The starting design is a 67-residue helical minibinder that rests its second and third helices against bacterial large ribosomal subunit protein bL17, on a largely helical surface rich in arginine.

Target sequence: MARRQLGRTATHRKALIHNQVTDLLRHDRIVTTEAKAKEMRPVAERVITLGKRGDGLARRRAGAVLTDRDVLRRLFAEVAPRFRDRPGGYTRIVKLGPRLGDGARMAQIELVEGPAGEAIIEPAEAGDDASGGNADAAAKEDA

Starting design: DFDELVKRILEELKEYSPDYPISYEEAKEIVEIVLELEPDASEEELEIIAKAVNNVRVDDYEAAKNQ

Modelled complex:
Amino acid sequence: MARRQLGRTATHRKALIHNQVTDLLRHDRIVTTEAKAKEMRPVAERVITLGKRGDGLARRRAGAVLTDRDVLRRLFAEVAPRFRDRPGGYTRIVKLGPRLGDGARMAQIELVEGPAGEAIIEPAEAGDDASGGNADAAAKEDA
Amino acid sequence: DFDELVKRILEELKEYSPDYPISYEEAKEIVEIVLELEPDASEEELEIIAKAVNNVRVDDYEAAKNQ
Repeated sequence: MARRQLGRTATHRKALIHNQVTDLLRHDRIVTTEAKAKEMRPVAERVITLGKRGDGLARRRAGAVLTDRDVLRRLFAEVAPRFRDRPGGYTRIVKLGPRLGDGARMAQIELVEGPAGEAIIEPAEAGDDASGGNADAAAKEDA
Repeated sequence: DFDELVKRILEELKEYSPDYPISYEEAKEIVEIVLELEPDASEEELEIIAKAVNNVRVDDYEAAKNQ
């Protein structure tokens, strides 16, 4: 009896994650809870990898996640080309702290590359990454 | 049973998009895509995702038809 309840909840959460990935690719950034941002990140990055392939099978696989056909088209025509030369790490999660009301831990998840020629802006590193060395750019120990 | 699952999804997709003929092999590909994405998908989740994948097939069909 008890175990069958979990499957129903998991189905709803996965549908929400797919919608959030769709919103991320529509807007380049979204605000959600930290837990949802972490859960959706691998899905979003997998979809962007599919966008880089560009064939019909990749389109159908990406369509399994993206609920909006215009966003699917945007993925292949606009978003994925930004990441042609990047092997991975297409998203960043910026913690925003607890929201008012219920105190949920909030985060912004965003694409690390913007439109062509605008790849220098990364909100989490709002300090100046003006050098353009954004790949492994964690400025602390590795820089 | 994988084959029975494919046949069930085939029937669902025939009803869902009746103007866009779908073969057993196309339904099989859709089920394979869904299970690759979600190996432990519930039947409900599988149907939802399968319809989303089928929408891409329909879009490609429309694109070819409008040339």

Binder residues I33, L37, I49, V53 and V56 form a nonpolar patch over target L57, A64, V65, L72 and the neighboring side chains. Around it, binder E29, E36, E38, D59 and D60 make salt bridges with target R60, R61, K14, R69 and R59, respectively. All structures here are predictions, and the changes in binding are computed from them, not measured. The starting design is the first running best, and every substitution is in the binder.

E29Q is predicted to diminish binding sharply. In helix 2, E29 lies against target L57 and pairs with target R60, whereas the glutamine variant cannot be placed on the target with confidence. Glutamine keeps the size of glutamate but lacks its charge, which suggests that the salt bridge matters.

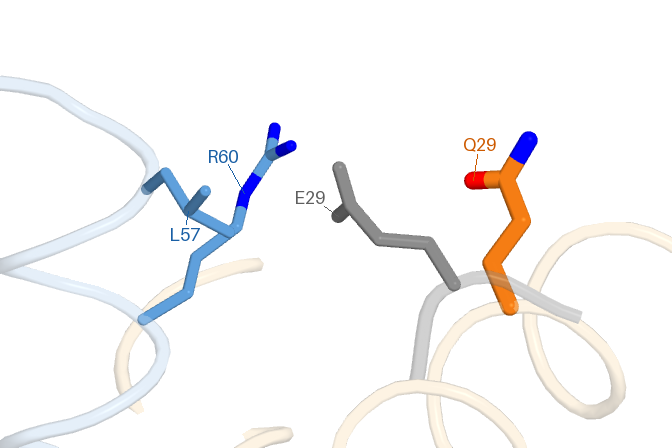
E29Q is shown with target L57 and R60, with the old side chain in gray, the new one in orange and target residues in blue. Dashes in these pictures mark polar contacts in a single prediction; the text goes by what most predictions agree on, which may be fewer bonds.

L37V/D59L is predicted to diminish binding. L37 in helix 2 contacts target H18, A64 and V65, and D59 in helix 3 pairs with target R69. The variant has no reliable pose. Valine's shorter reach and leucine's lack of charge are both plausible costs, but this design cannot separate them.

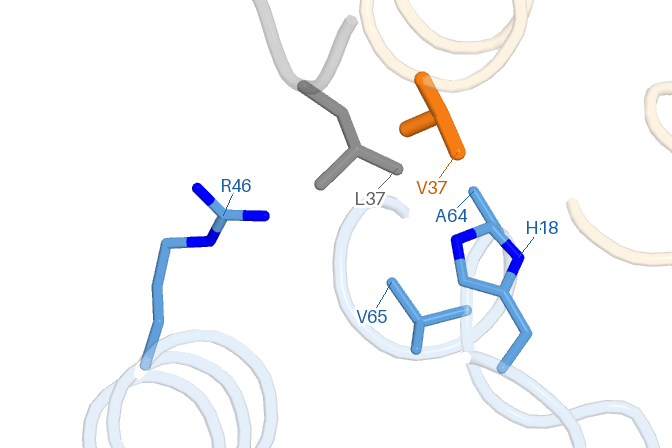
L37V is shown with target H18, R46, A64 and V65.

L10K/E47L is predicted to boost binding and becomes the running best. Neither position 10 in helix 1 nor position 47 in helix 3 touches the target consistently, before or after substitution, so their contacts do not explain the gain.

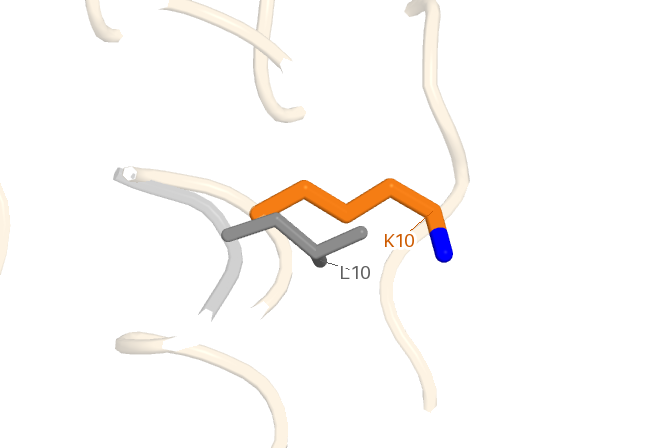
L10K is shown, with no target residue near enough to be drawn.

With S42D/R57M, predicted binding diminishes. Loop position 42 has no lasting target contact in either form. In helix 3, M57 settles against target R60, which binder R57 only grazes, but a salt bridge that binder D60 makes to that arginine in the running best is lost. The added packing may not repay the lost charge pair, although S42D could also contribute.

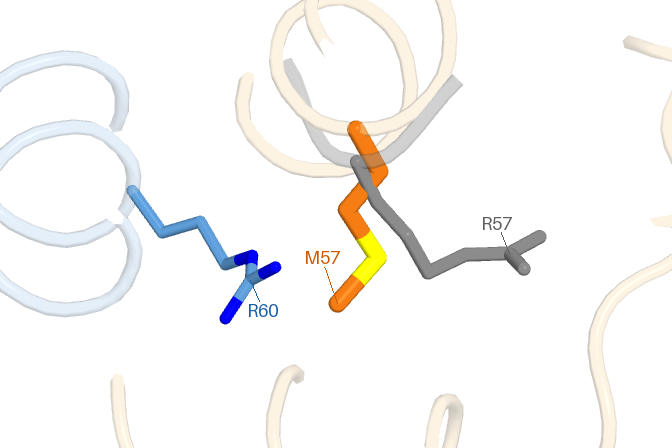
R57M is shown beside target R60.

E38M/A52G is predicted to diminish binding greatly. In the running best, loop residue E38 lies against target K14 and H18, with a salt bridge to the first and a hydrogen bond to the second. M38 spreads over target T11, K14, A15 and H18 but makes neither polar interaction. Elsewhere, binder D40 gains contact with target G7, and binder D60 loses its bridge to target R60. Position 52 only brushes target G63 either way, yet glycine may destabilize helix 3, so either substitution could be responsible.

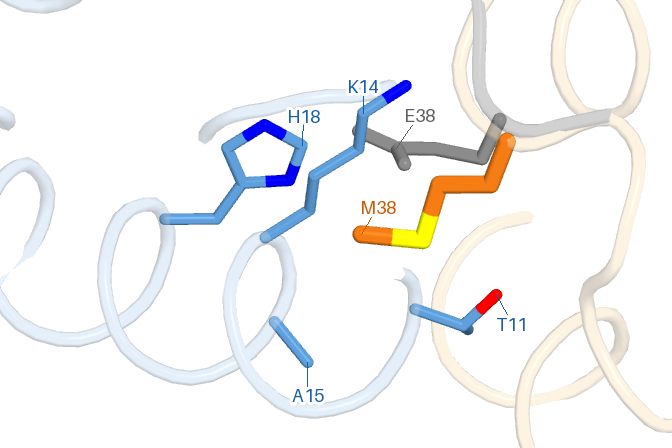
E38M is shown with target T11, K14, A15 and H18, with the old binder laid onto the new pose.

For R57E/D59E, the prediction is strongly diminished binding. Of these two helix 3 residues, R57 scarcely meets target R60, while D59 pairs with target R69. No dependable placement emerges for the variant, leaving the cause unclear. Extra negative charge is evidently not enough to improve the prediction, even against so basic a surface.

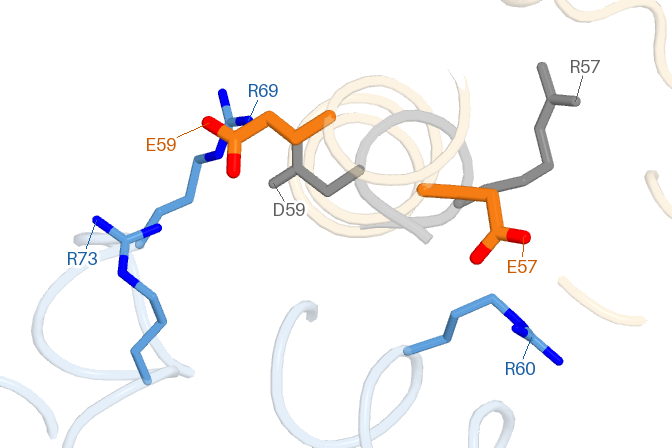
R57E/D59E is shown on the earlier design's pose with target R60, R69 and R73.

E45S/D59Y leaves predicted binding about the same and is not carried forward. In helix 3, serine gives up the contact that E45 makes with target T11, and tyrosine packs against target R69 in place of the D59 salt bridge. An aromatic ring may be a fair replacement for that charge pair, though the two substitutions could also offset each other.

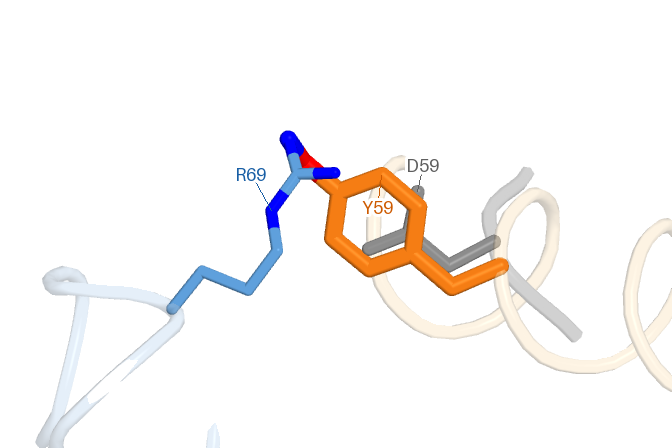
D59Y is shown beside target R69.

I33Y is predicted to diminish binding steeply. I33 in helix 2 nestles among target L57, R60 and R61, where it can use the nonpolar stems of the arginines. The tyrosine variant has no convincing bound arrangement, perhaps because its long, rigid ring does not fit that space.

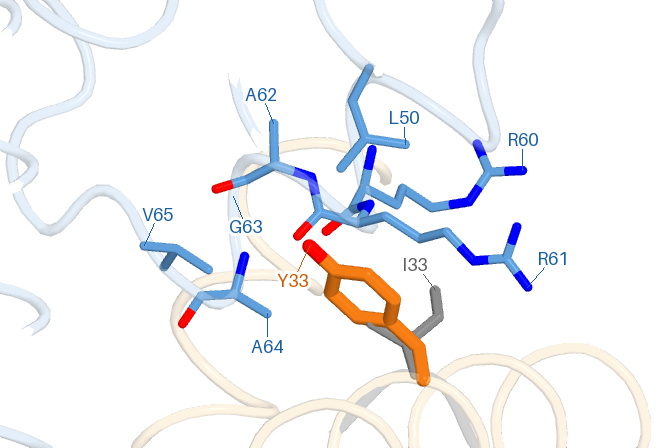
I33Y is shown on the earlier design's pose with target residues including R60, R61, A64 and V65.

Predicted binding is greatly diminished by E38D/V56G. E38 makes polar contacts with target K14 and H18, and V56 in helix 3 rests against target R59, R60 and L72. The variant's position on the target is uncertain. Aspartate may be too short to keep the contacts of E38, while glycine removes a packing side chain and may loosen the helix; their shares of the loss are unknown.

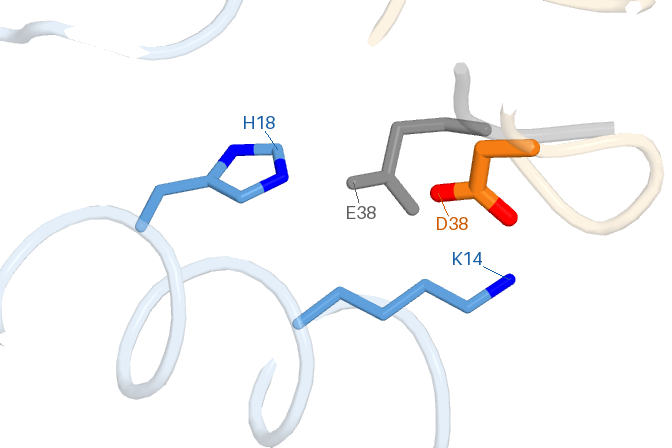
E38D is shown on the earlier design's pose with target K14 and H18.

S23T/E38Y is predicted to boost binding and joins L10K/E47L in the running best. Loop position 23 has no persistent target contact before or after. Y38 gives up the salt bridge to target K14 but covers target T11, K14, A15 and H18 and keeps a hydrogen bond to H18. Binder E29 also gains packing against target R60, and the backbone of binder A41 gains a hydrogen bond to target T11. Tyrosine thus combines the broad contact seen with methionine and the hydrogen bond seen with glutamate. That is a plausible source of the gain, although it is not isolated from S23T.

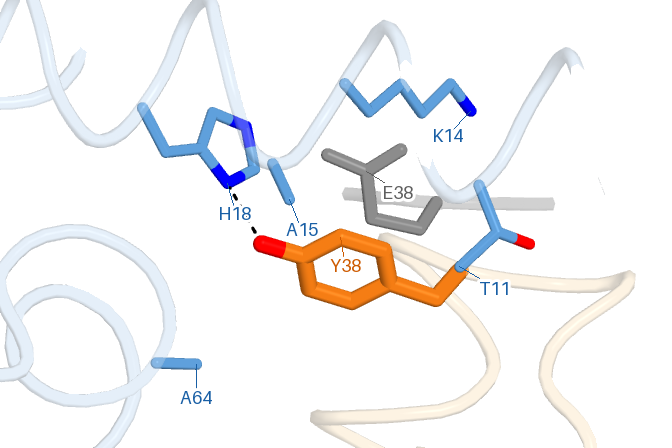
E38Y is shown with target T11, K14, A15, H18 and A64.

E36W/D60G is predicted to diminish binding by a wide margin. E36 in helix 2 pairs with target R61, and D60 in helix 3 with target R59 and R60. The variant cannot be positioned reliably. Neither new residue can form a salt bridge, so the loss probably reflects arginines deprived of acidic partners, with tryptophan's bulk and glycine's flexibility as other possible costs.

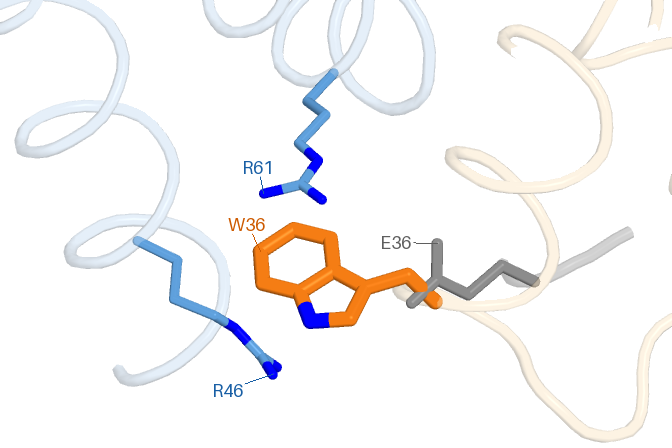
E36W is shown with target R46 and R61.

With D59I, predicted binding diminishes sharply. In the running best, D59 bridges to target R69 and R73, whereas I59 touches only R73. Binder I33 gains contact with target L57, and binder Y38 gains a hydrogen bond to the backbone of target A64 while leaving target A15. These adjustments apparently fail to compensate for a side chain that neither pairs with target R69 nor lies against it.

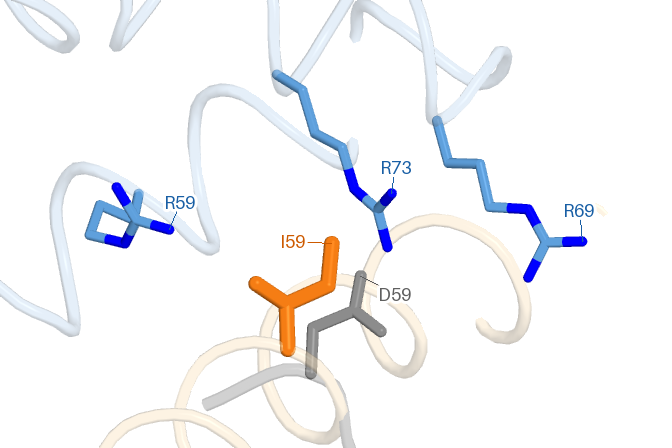
D59I is shown with target R59, R69 and R73.

V56E is predicted to diminish binding heavily. V56 sits against target R59, R60 and L72, and the glutamate variant yields no trustworthy pose. Despite the nearby arginines, this site seems to call for compact nonpolar packing, and a longer, charged side chain may be costly to bury there.

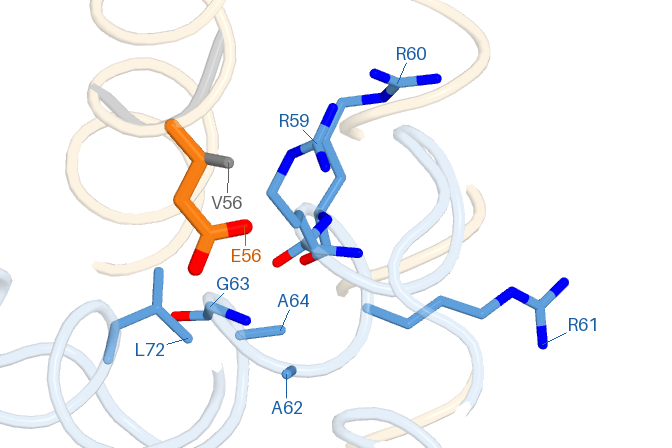
V56E is shown on the earlier design's pose with target residues including R59, R60 and L72.

For I33D/S42T, binding is predicted to diminish greatly. I33 lies against target R60 and R61 in the running best, while loop residue S42 only skims target R8. How the variant would sit is unresolved. Replacing the nonpolar isoleucine with a short acid is the likelier cause, in keeping with this position's sensitivity to I33Y, but S42T is not tested alone.

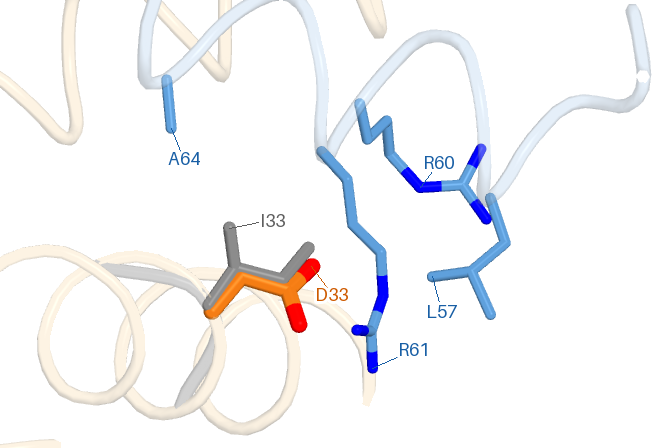
I33D is shown on the earlier design's pose with target L57, R60, R61 and A64.

Y38V is predicted to diminish binding strongly. Y38 spans target T11, K14, A15 and H18 and hydrogen-bonds to the histidine; with valine, no well-defined complex is obtained. This single substitution shows that position 38 matters to the prediction, probably through a reach and a polar tip that valine lacks.

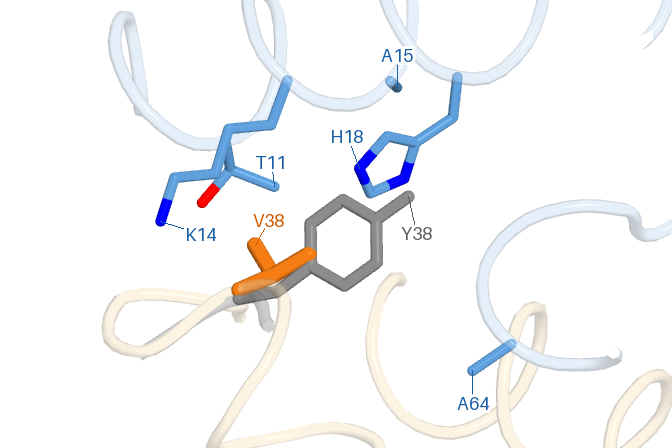
Y38V is shown on the earlier design's pose with target T11, K14, A15, H18 and A64.

D59W is predicted to boost binding and is carried into the running best. The salt bridges from D59 to target R69 and R73 give way to tryptophan packing against target R69 and L72, and the binder shifts. Binder I33 picks up target L57, and binder E45 gains a hydrogen bond to target T11 and a salt bridge to target K14. In exchange, binder E29 loses its packing against target R60, and binder L37 loses a backbone hydrogen bond to target K14 and its contact with target A64. A broad aromatic face can lie along an arginine while reaching a leucine, which may explain the contrast with isoleucine and fits the apparent tolerance of tyrosine here.

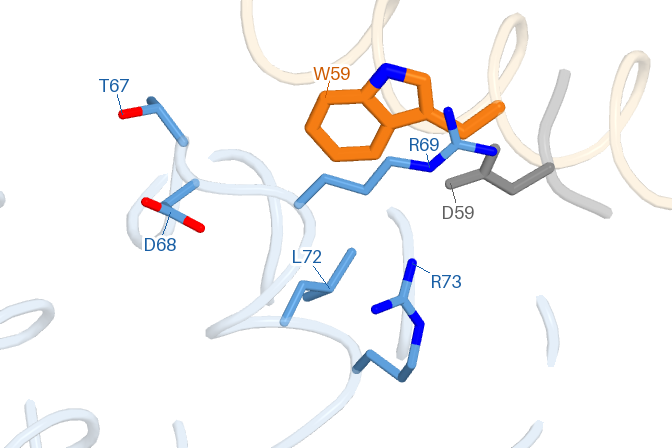
D59W is shown with target T67, D68, R69, L72 and R73.

The best design overall carries L10K/S23T/E38Y/E47L/D59W. Together these substitutions are predicted to boost binding greatly over the starting design, and the interface is modelled with confidence.

Final design: DFDELVKRIKEELKEYSPDYPITYEEAKEIVEIVLELYPDASEEELLIIAKAVNNVRVWDYEAAKNQ

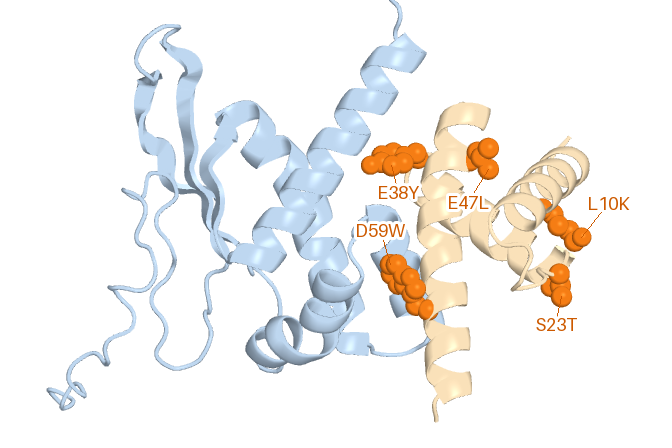
The whole final complex is shown with the target in pale blue, the binder in pale orange and the side chains that differ from the start as orange spheres.

Against this target, the predictions favor a compact nonpolar center, a rim of acids and aromatic side chains at binder positions 38 and 59. The center consists of binder I33, I49, V53 and V56, which cover target L57, A64, L72 and the arginines R59 to R61. On the rim, binder E29, E36, E45, D60 and E62 pair with target R60, R61, K14, R59 and R69, respectively, with the most direct evidence supporting the charge at 29. Position 38 does best with tyrosine, which lies against target K14 and hydrogen-bonds to target H18, and position 59 with tryptophan, against target R69 and L72.

The predictions argue against neutralizing binder E29, placing tyrosine at 33 or an acid at 56, and using β-branched aliphatic side chains at 38 or 59. Aspartate at 33 and glycine in helix 3 also appear unfavorable, although they occur only alongside other substitutions. Basic as the target is, the favored binder keeps its acids where they can reach an arginine or lysine and leaves its center nonpolar.